The target is an Rrf2 family transcriptional regulator from Planctomycetales: MKLSRAALYGLHCLLQLAENDQQGPVPCRALAERGRMPERFLLQVLRTMVNADLLVSTRGVEGGYRLARPAAEITLLDLVEATEGKLTPEPPDVGNLSPAVSAQITAGLAEAVDAQRRCLAGVTMAELLAAEPEQADQHAVAG

The starting binder is a nanobody: EVQLVESGGGVVQPGGSLRLSCVASRISISGSVMAWYRQTPGNQRDWLATIKSDGKTYYADSVKGRFTVSRDNAKNTVYLQMNSLRPEDTALYYCRDNVFDYWGQGTLVTVSS

Predicted starting complex, target first:
């Protein structure tokens, strides 16, 4: 499994916002500059994350984005499903497979998807922040 | 159909304790990430606690030290032990399976003298 570019950029934004949660909303341009991400593409990713209730946008001069929920509640599964859609088993219908063979393939795919969901739901943004090295000379992802 | 059923709510005096239960049916919780939320009228649901499949727990600041989430995978049940209850803990309490996004219907907790 590989995270899409949208998911990777979204992850970077979640970590930036989680690190600076008490400092107020962060505009798209600032997130993009800090993460070296294309601003126009990132704006689409941020809108998707607002629609998925991971972020809240605020308008105005001091507007921008903040986490909609605490970093300890937000997971990699939340991020992946916001940027890539729900992880569901979608067996391909080849058209000439027997019902018994198709059922076994479908069961295997469902088990694989369930395992993906369990693993991703177990990783929170708070855990990823806590994985920062203990030494003070490490560069932070957010500034 | 998958169901999460909360129970154990009721009326309790300030400083008292309650233990909520969430029993799952037609889904195993043993590999799942389970959480508790609460809601007061006119407000959004507030996250309270999460328990991962490996037993690691996380708490919202408002309940840390007073509430304890636990799980009994053999009984397919998640618990919320609520101690030192306050009137502001009065709410409808929900159980959620965070992996598959299932919600219970809630159990009412009222803290009043």
């Amino acid at each position: 499994m590989k995270l899409s570019r949208a998911a990777l950029y979204g992850l970077h934004c979640l970590l930036q916002l989680a690190e600076n949660d008490q400092q107020g909303p962060v505009p798209c341009r600032a997130l993009a500059e800090r993460g070296r991400m294309p601003e126009r593409f990132l704006l689409q990713v941020l809108r998707t994350m607002v629609n998925a209730d991971l972020l809240v946008s605020t308008r105005g001069v001091e507007g921008g984005y903040r986490l909609a929920r605490p970093a300890a509640e937000i997971t990699l599964l939340d991020l992946v499903e916001a940027t890539e859609g729900k992880l569901t088993p979608e067996p391909p219908d080849v058209g000439n497979l027997s019902p018994a063979v198709s059922a076994q393939i479908t069961a295997g795919l469902a088990e694989a998807v369930d395992a993906q969901r369990r693993c991703l739901a177990g990783v929170t943004m708070a855990e990823l922040l806590a994985a920062e090295p203990e030494q003070a000379d490490q560069h932070a992802v957010a500034g | 159909e998958v169901q999460l059923v909360e129970s154990g709510g009721g009326v309790v005096q300030p400083g008292g304790s309650l233990r909520l239960s969430c029993v799952a049916s037609r889904i195993s919780i043993s590999g799942s990430v389970m959480a508790w939320y609460r809601q007061t009228p006119g407000n959004q649901r507030d996250w309270l606690a999460t328990i991962k499949s490996d037993g690691k727990t996380y708490y919202a600041d408002s309940v840390k030290g007073r509430f304890t989430v636990s799980r009994d995978n053999a009984k397919n049940t998640v618990y919320l032990q609520m101690n030192s209850l306050r009137p502001e803990d009065t709410a409808l309490y929900y159980c959620r399976d965070n992996v598959f996004d299932y919600w219970g219907q809630g159990t009412l907790v009222t803290v009043s003298s």

The site is mostly helical, with the target's acidic E73, D114 and E127 and basic R117 and R118 alongside small residues such as A72 and A121. Numbering is sequential along each chain, not by an antibody scheme. All structures and shifts in binding here come from computation, not experiment. Each design alters the parent, the best nanobody so far.

## Design 1: Y58M

In CDR2, Y58 lies against target A72 and E127 and hydrogen-bonds to the latter. What happens with methionine there?

Result: Predicted affinity rises, and Y58M is carried forward. M58 gives up the hydrogen bond but touches target T124 as well as A72 and E127, while binder V99 leaves target A121. A flexible, nonpolar chain may fit this patch more comfortably.

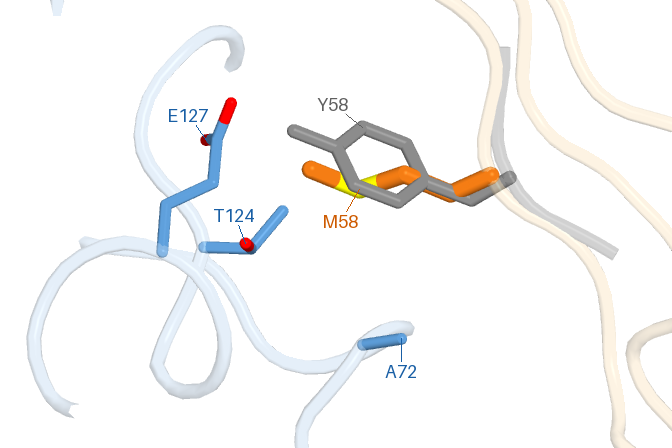
Y58M, with the old side chain gray, the new one orange, and target A72, T124 and E127 blue. Dashes in these pictures mark polar contacts in a single prediction; only those that persist from model to model count as bonds in the text.

## Design 2: M58F

M58 now rests on target A72, T124 and E127. How does phenylalanine compare?

Result: It ranks about the same, so M58 stays. F58 meets the same residues, suggesting that nonpolar coverage matters more than flexibility.

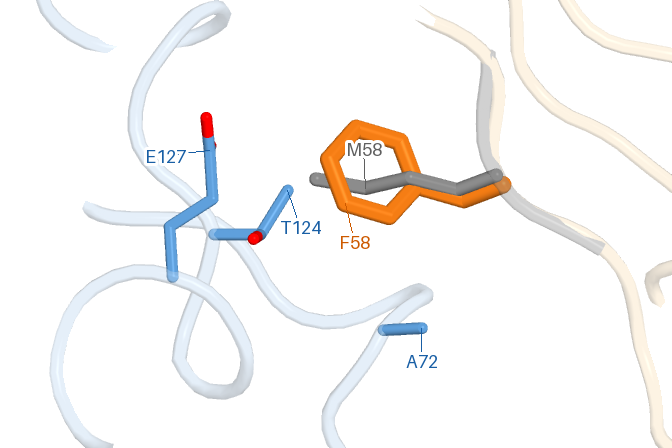
M58F beside target A72, T124 and E127.

## Design 3: G31E+F100Q

G31 in CDR1 grazes target R118, and F100 in CDR3 leans on target D114. What do polar replacements do?

Result: The pair is predicted to be tolerated, and the parent stands. Q100 hydrogen-bonds to target D114, perhaps offsetting the lost packing, while E31 hardly engages R118 despite their opposite charges.

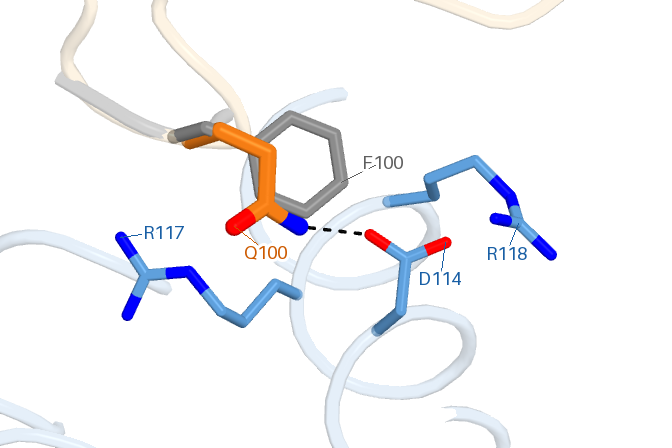
F100Q with target D114, R117 and R118.

## Design 4: K52V+V99A

K52 in CDR2 touches target G122, hydrogen-bonds to its backbone and forms a salt bridge with target E127. V99 in CDR3 sits against target R117 and R118, its backbone hydrogen-bonded to R117. What if both shrink?

Result: Predicted affinity falls. A99 retains valine's contacts, but V52 merely touches target G122, and binder M58 loses target E127. The missing polar bonds of lysine are the likelier cause, though neither change is tested alone.

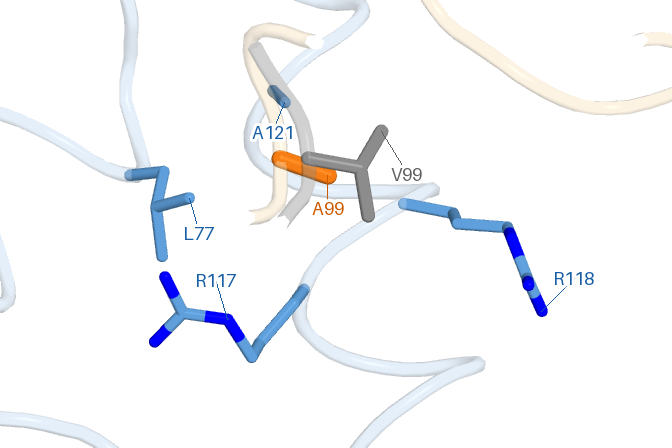
V99A among target L77, R117, R118 and A121.

## Design 5: F100Y

The ring of F100 contacts target D114. Does adding a hydroxyl matter?

Result: Predicted affinity holds level, and F100 remains. Y100 hydrogen-bonds to target D114 and touches R117, but the new bond may only repay the cost of displacing water.

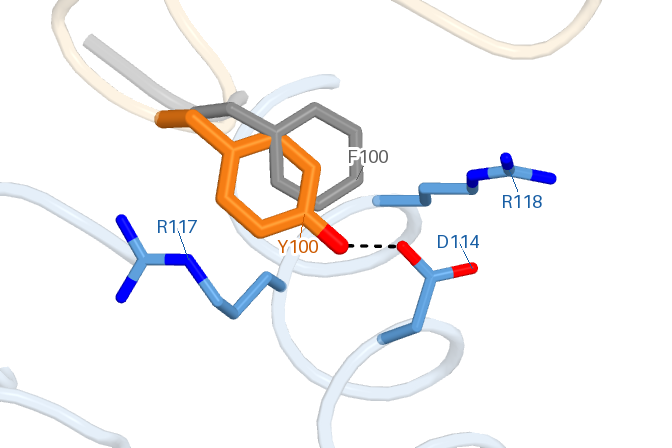
F100Y near target D114, R117 and R118.

## Design 6: K52V+F100E

K52 bonds to target G122 and E127, while F100 lies on target D114. How do valine and glutamate fare?

Result: The design ranks far worse, with no reliable model of the complex. Plausibly, losing the salt bridge combines with repulsion between E100 and target D114.

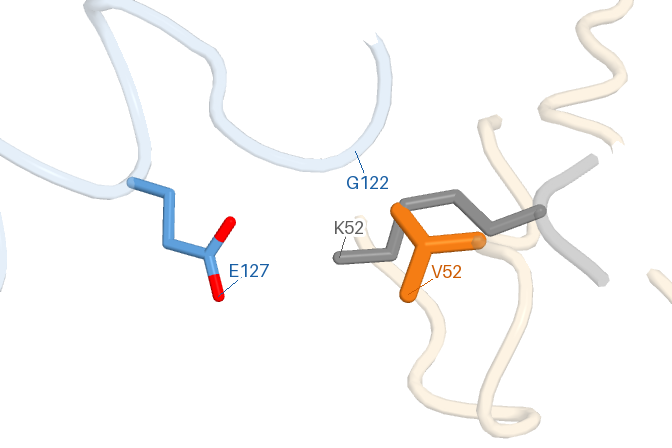
K52V with target G122 and E127.

## Design 7: K52R+V99Q

K52 pairs with target E127, and V99 nestles against target R117 and R118. What follows from keeping the first positive and making the second polar?

Result: Predicted affinity decreases sharply, and the binder's placement becomes uncertain. Arginine may not reproduce lysine's geometry, or glutamine may suit valine's niche poorly.

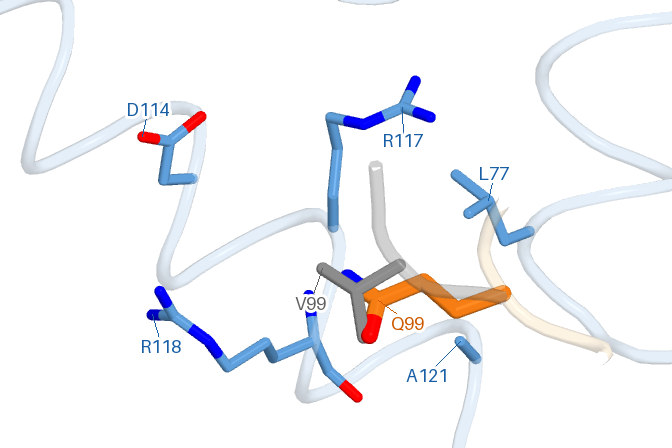
V99Q amid target L77, D114, R117, R118 and A121.

## Design 8: G31Y+V99P

G31 only skims target R118, whereas the V99 backbone hydrogen-bonds to target R117. What do tyrosine and proline bring?

Result: Together they are predicted to be severely damaging, and no dependable pose emerges. Proline restricts the backbone and might disturb the bond to target R117, though tyrosine's bulk could also contribute.

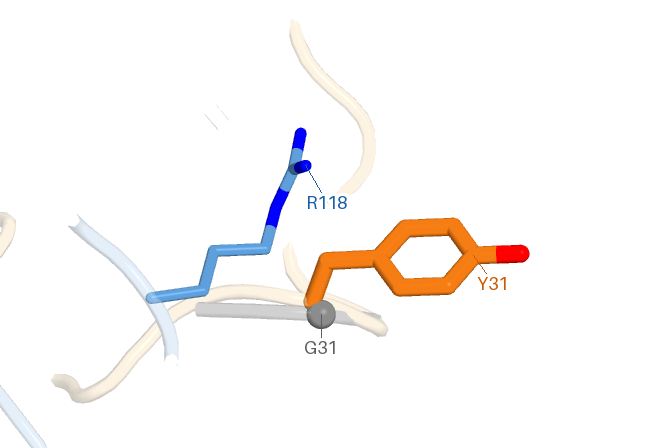
G31Y near target R118, with the variant overlaid on the parent's pose.

## Design 9: G31E+V99H

G31 sits at the fringe of target R118, and V99 contacts both that arginine and R117. How are glutamate and histidine received?

Result: Predicted affinity falls steeply, leaving no trustworthy contacts to read. Since G31E is tolerated in design 3, suspicion rests on the larger, more polar H99.

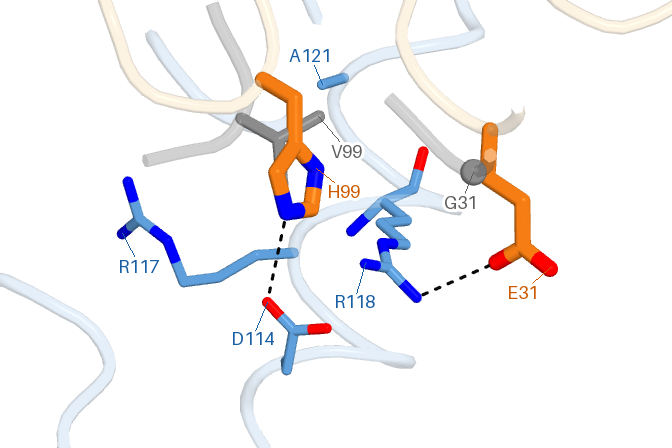
G31E+V99H with target D114, R117, R118 and A121.

## Design 10: K52L+V99F

K52 makes polar bonds to target G122 and E127, and V99 lies along target R117 and R118. What if leucine and phenylalanine take over?

Result: This pair ranks far below the parent and cannot be placed with confidence. Leucine cannot form lysine's side-chain bonds, and phenylalanine may crowd the target helix.

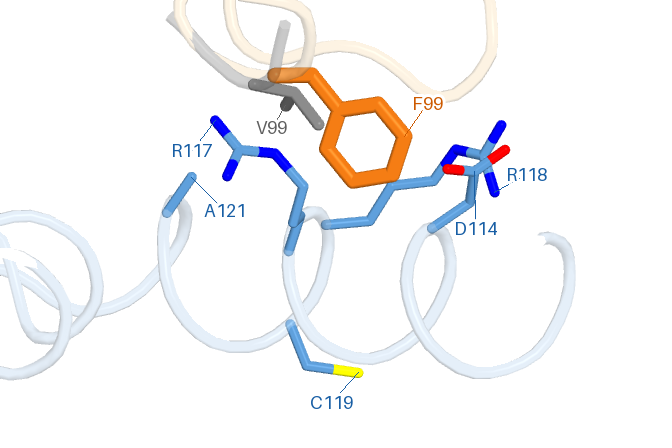
V99F superimposed on the parent's pose, beside target D114, R117, R118, C119 and A121.

## Design 11: G31D+N98W

G31 has only glancing contact with target R118, as does CDR3's N98 with target L77 and A121. What comes of enlarging both?

Result: Predicted affinity increases, and both changes enter the parent. D31 presses against target R118 with a backbone hydrogen bond, while W98 settles on target E73 and T75. Either newly engaged position could explain the gain.

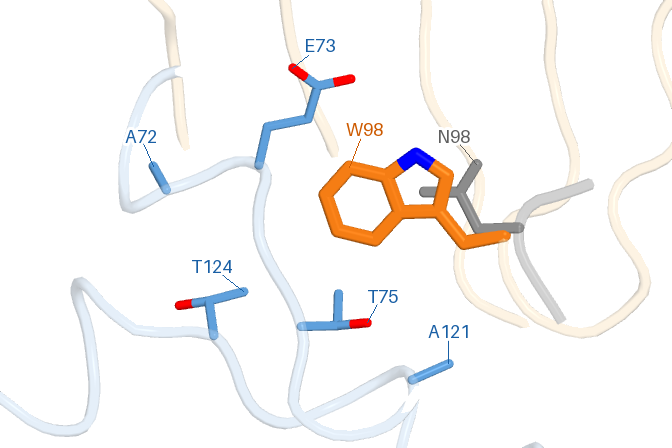
N98W with target A72, E73, T75, A121 and T124.

## Design 12: S32D+W98K

S32 in CDR1 scarcely reaches target R118, and W98 covers target E73 and T75. What happens when both become charged?

Result: The pair is predicted to be advantageous and becomes the parent. D32 forms a salt bridge with target R118. K98 forms one with target E73 and hydrogen-bonds to its backbone. Binder R96 also pairs with E73, though close to the target's positive R69. Matching charges probably outweigh the loss of binder D31's hydrogen bond and K52's packing against target G122.

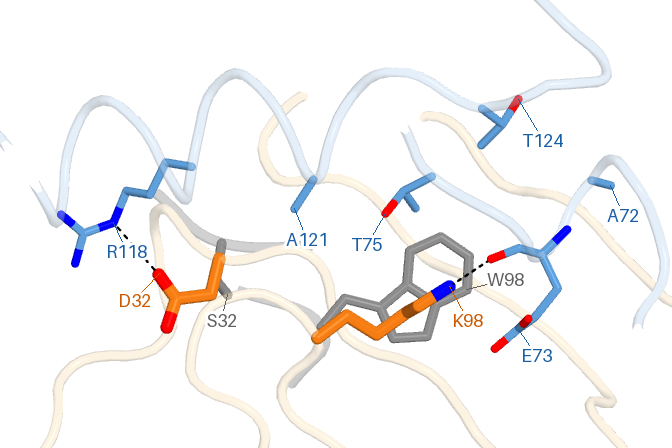
S32D+W98K with target residues including E73, T75 and R118.

## Design 13: D32W

D32 pairs with target R118. How does a large aromatic ring serve instead?

Result: Predicted affinity drops greatly. W32 hardly meets target R118, binder F100 loses that arginine too, and binder K98 approaches the like-charged target R69. This single change suggests that R118 needs a polar partner here.

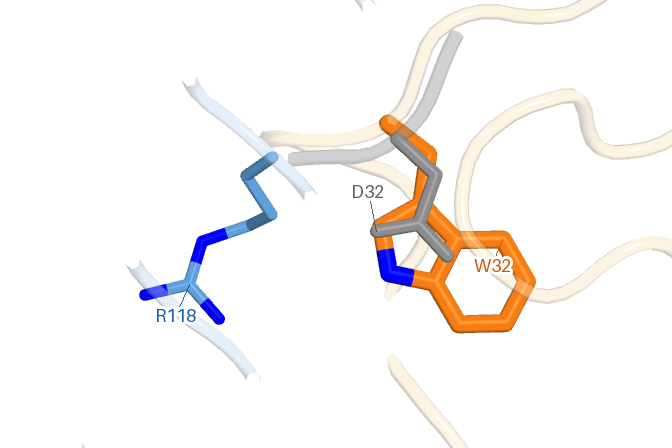
D32W beside target R118.

## Design 14: D32N

Asparagine has nearly the shape of D32 but lacks the charge that pairs with target R118. How much does that charge count?

Result: The ranking is essentially unchanged, and D32 is retained. N32 hydrogen-bonds to target R118, so a neutral polar contact appears sufficient.

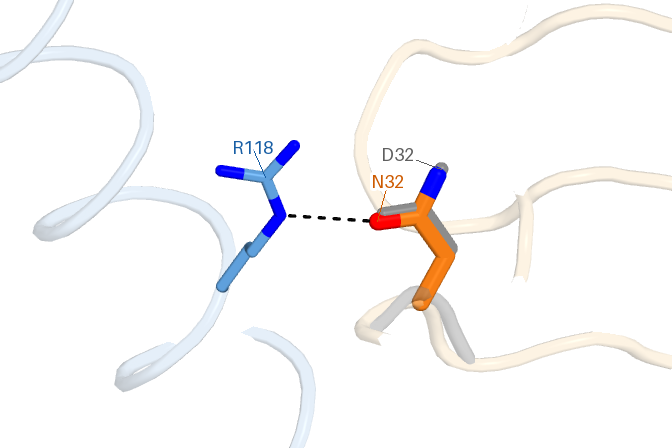
D32N next to target R118.

## Design 15: M58I+F100V

In this parent, M58 contacts target A72 and T124, and F100 spans target D114, R117 and R118. What do shorter, branched side chains do?

Result: Predicted affinity decreases. I58 only brushes its patch, and V100 just grazes target R117. Both remain nonpolar, so lost reach at either position is the likely cost.

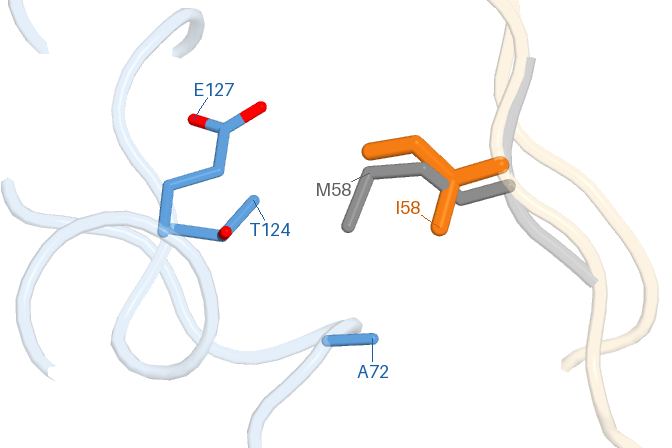
M58I with target A72, T124 and E127.

## Design 16: D32S+R96W

D32 pairs with target R118, and CDR3's R96 with target E73, near the positive R69. What is the effect of removing both binder charges?

Result: The design ranks much worse. Neither new residue holds a lasting contact. Binder K98 shifts its salt bridge from target E73 to D78 and nears R69, while binder F100 loses target R117 and R118. These losses seem to exceed any relief from repulsion.

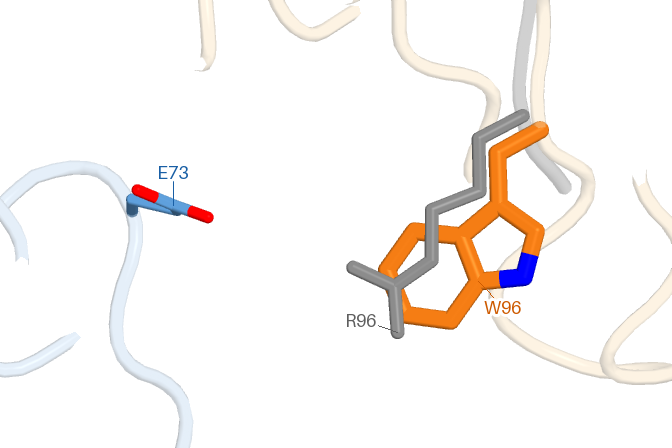
R96W and target E73.

## Design 17: K52G+F100W

K52 bonds to target G122 and E127, and F100 lies across target D114, R117 and R118. What if one side chain disappears and the other grows?

Result: A large fall in predicted affinity follows. G52 makes no stable contact, and W100 misses target R118. Binder K56 picks up a salt bridge with target E127, apparently too little to compensate.

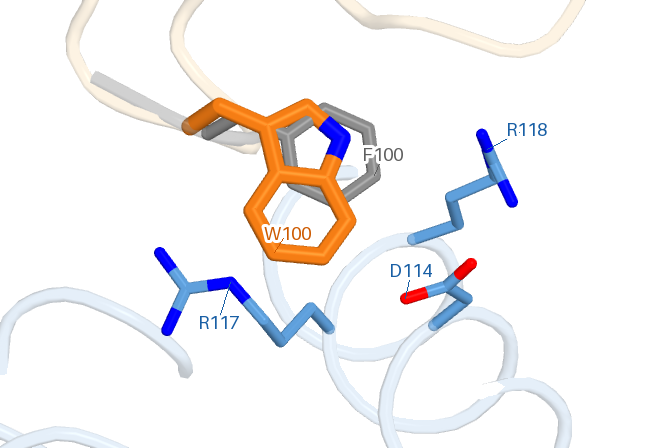
F100W with target D114, R117 and R118.

## Design 18: D32E+K98N

D32 and K98 form salt bridges with target R118 and E73, respectively. How does a longer acid fare alongside the original asparagine?

Result: It ranks worse. E32 keeps its bridge, but N98 only skims target L77 and A121, and binder R96 also lets go of target E73. Leaving that glutamate without these partners probably explains the decline.

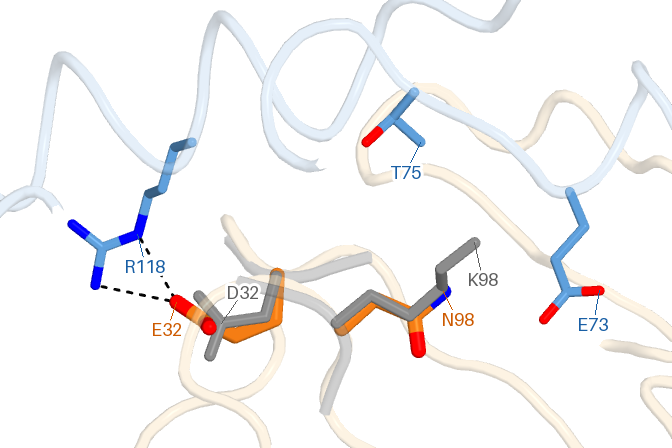
D32E+K98N with target E73, T75 and R118.

## What the target favors

Design 12 is the overall best. It carries G31D+S32D+Y58M+N98K, ranks far better than the start and has a confidently predicted interface: EVQLVESGGGVVQPGGSLRLSCVASRISISDDVMAWYRQTPGNQRDWLATIKSDGKTMYADSVKGRFTVSRDNAKNTVYLQMNSLRPEDTALYYCRDKVFDYWGQGTLVTVSS

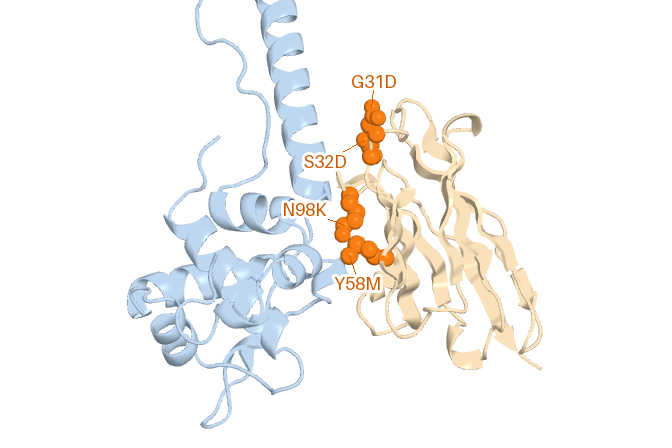
The final complex, with the target pale blue, the binder pale orange and side chains that differ from the start as orange spheres.

The predictions favor positive binder residues facing the target's glutamates: K52 at E127, and R96 and K98 at E73. Target R118 is best served by a short polar partner at binder position 32, aspartate or asparagine, with D31 packed alongside.

They also favor nonpolar reach at binder position 58, from methionine or phenylalanine, and a compact valine at 99. Position 100 accepts phenylalanine, tyrosine and apparently glutamine. The unchanged binder residues V33, Y37 and W47 complete the interface against target A121, P70, A72 and E73.

The clearest change to avoid is tryptophan at binder position 32. Designs also rank worse when they replace K52, remove the charge of R96 or K98, put proline or larger residues at 99, or shorten both 58 and 100, although each of those warnings rests on paired changes.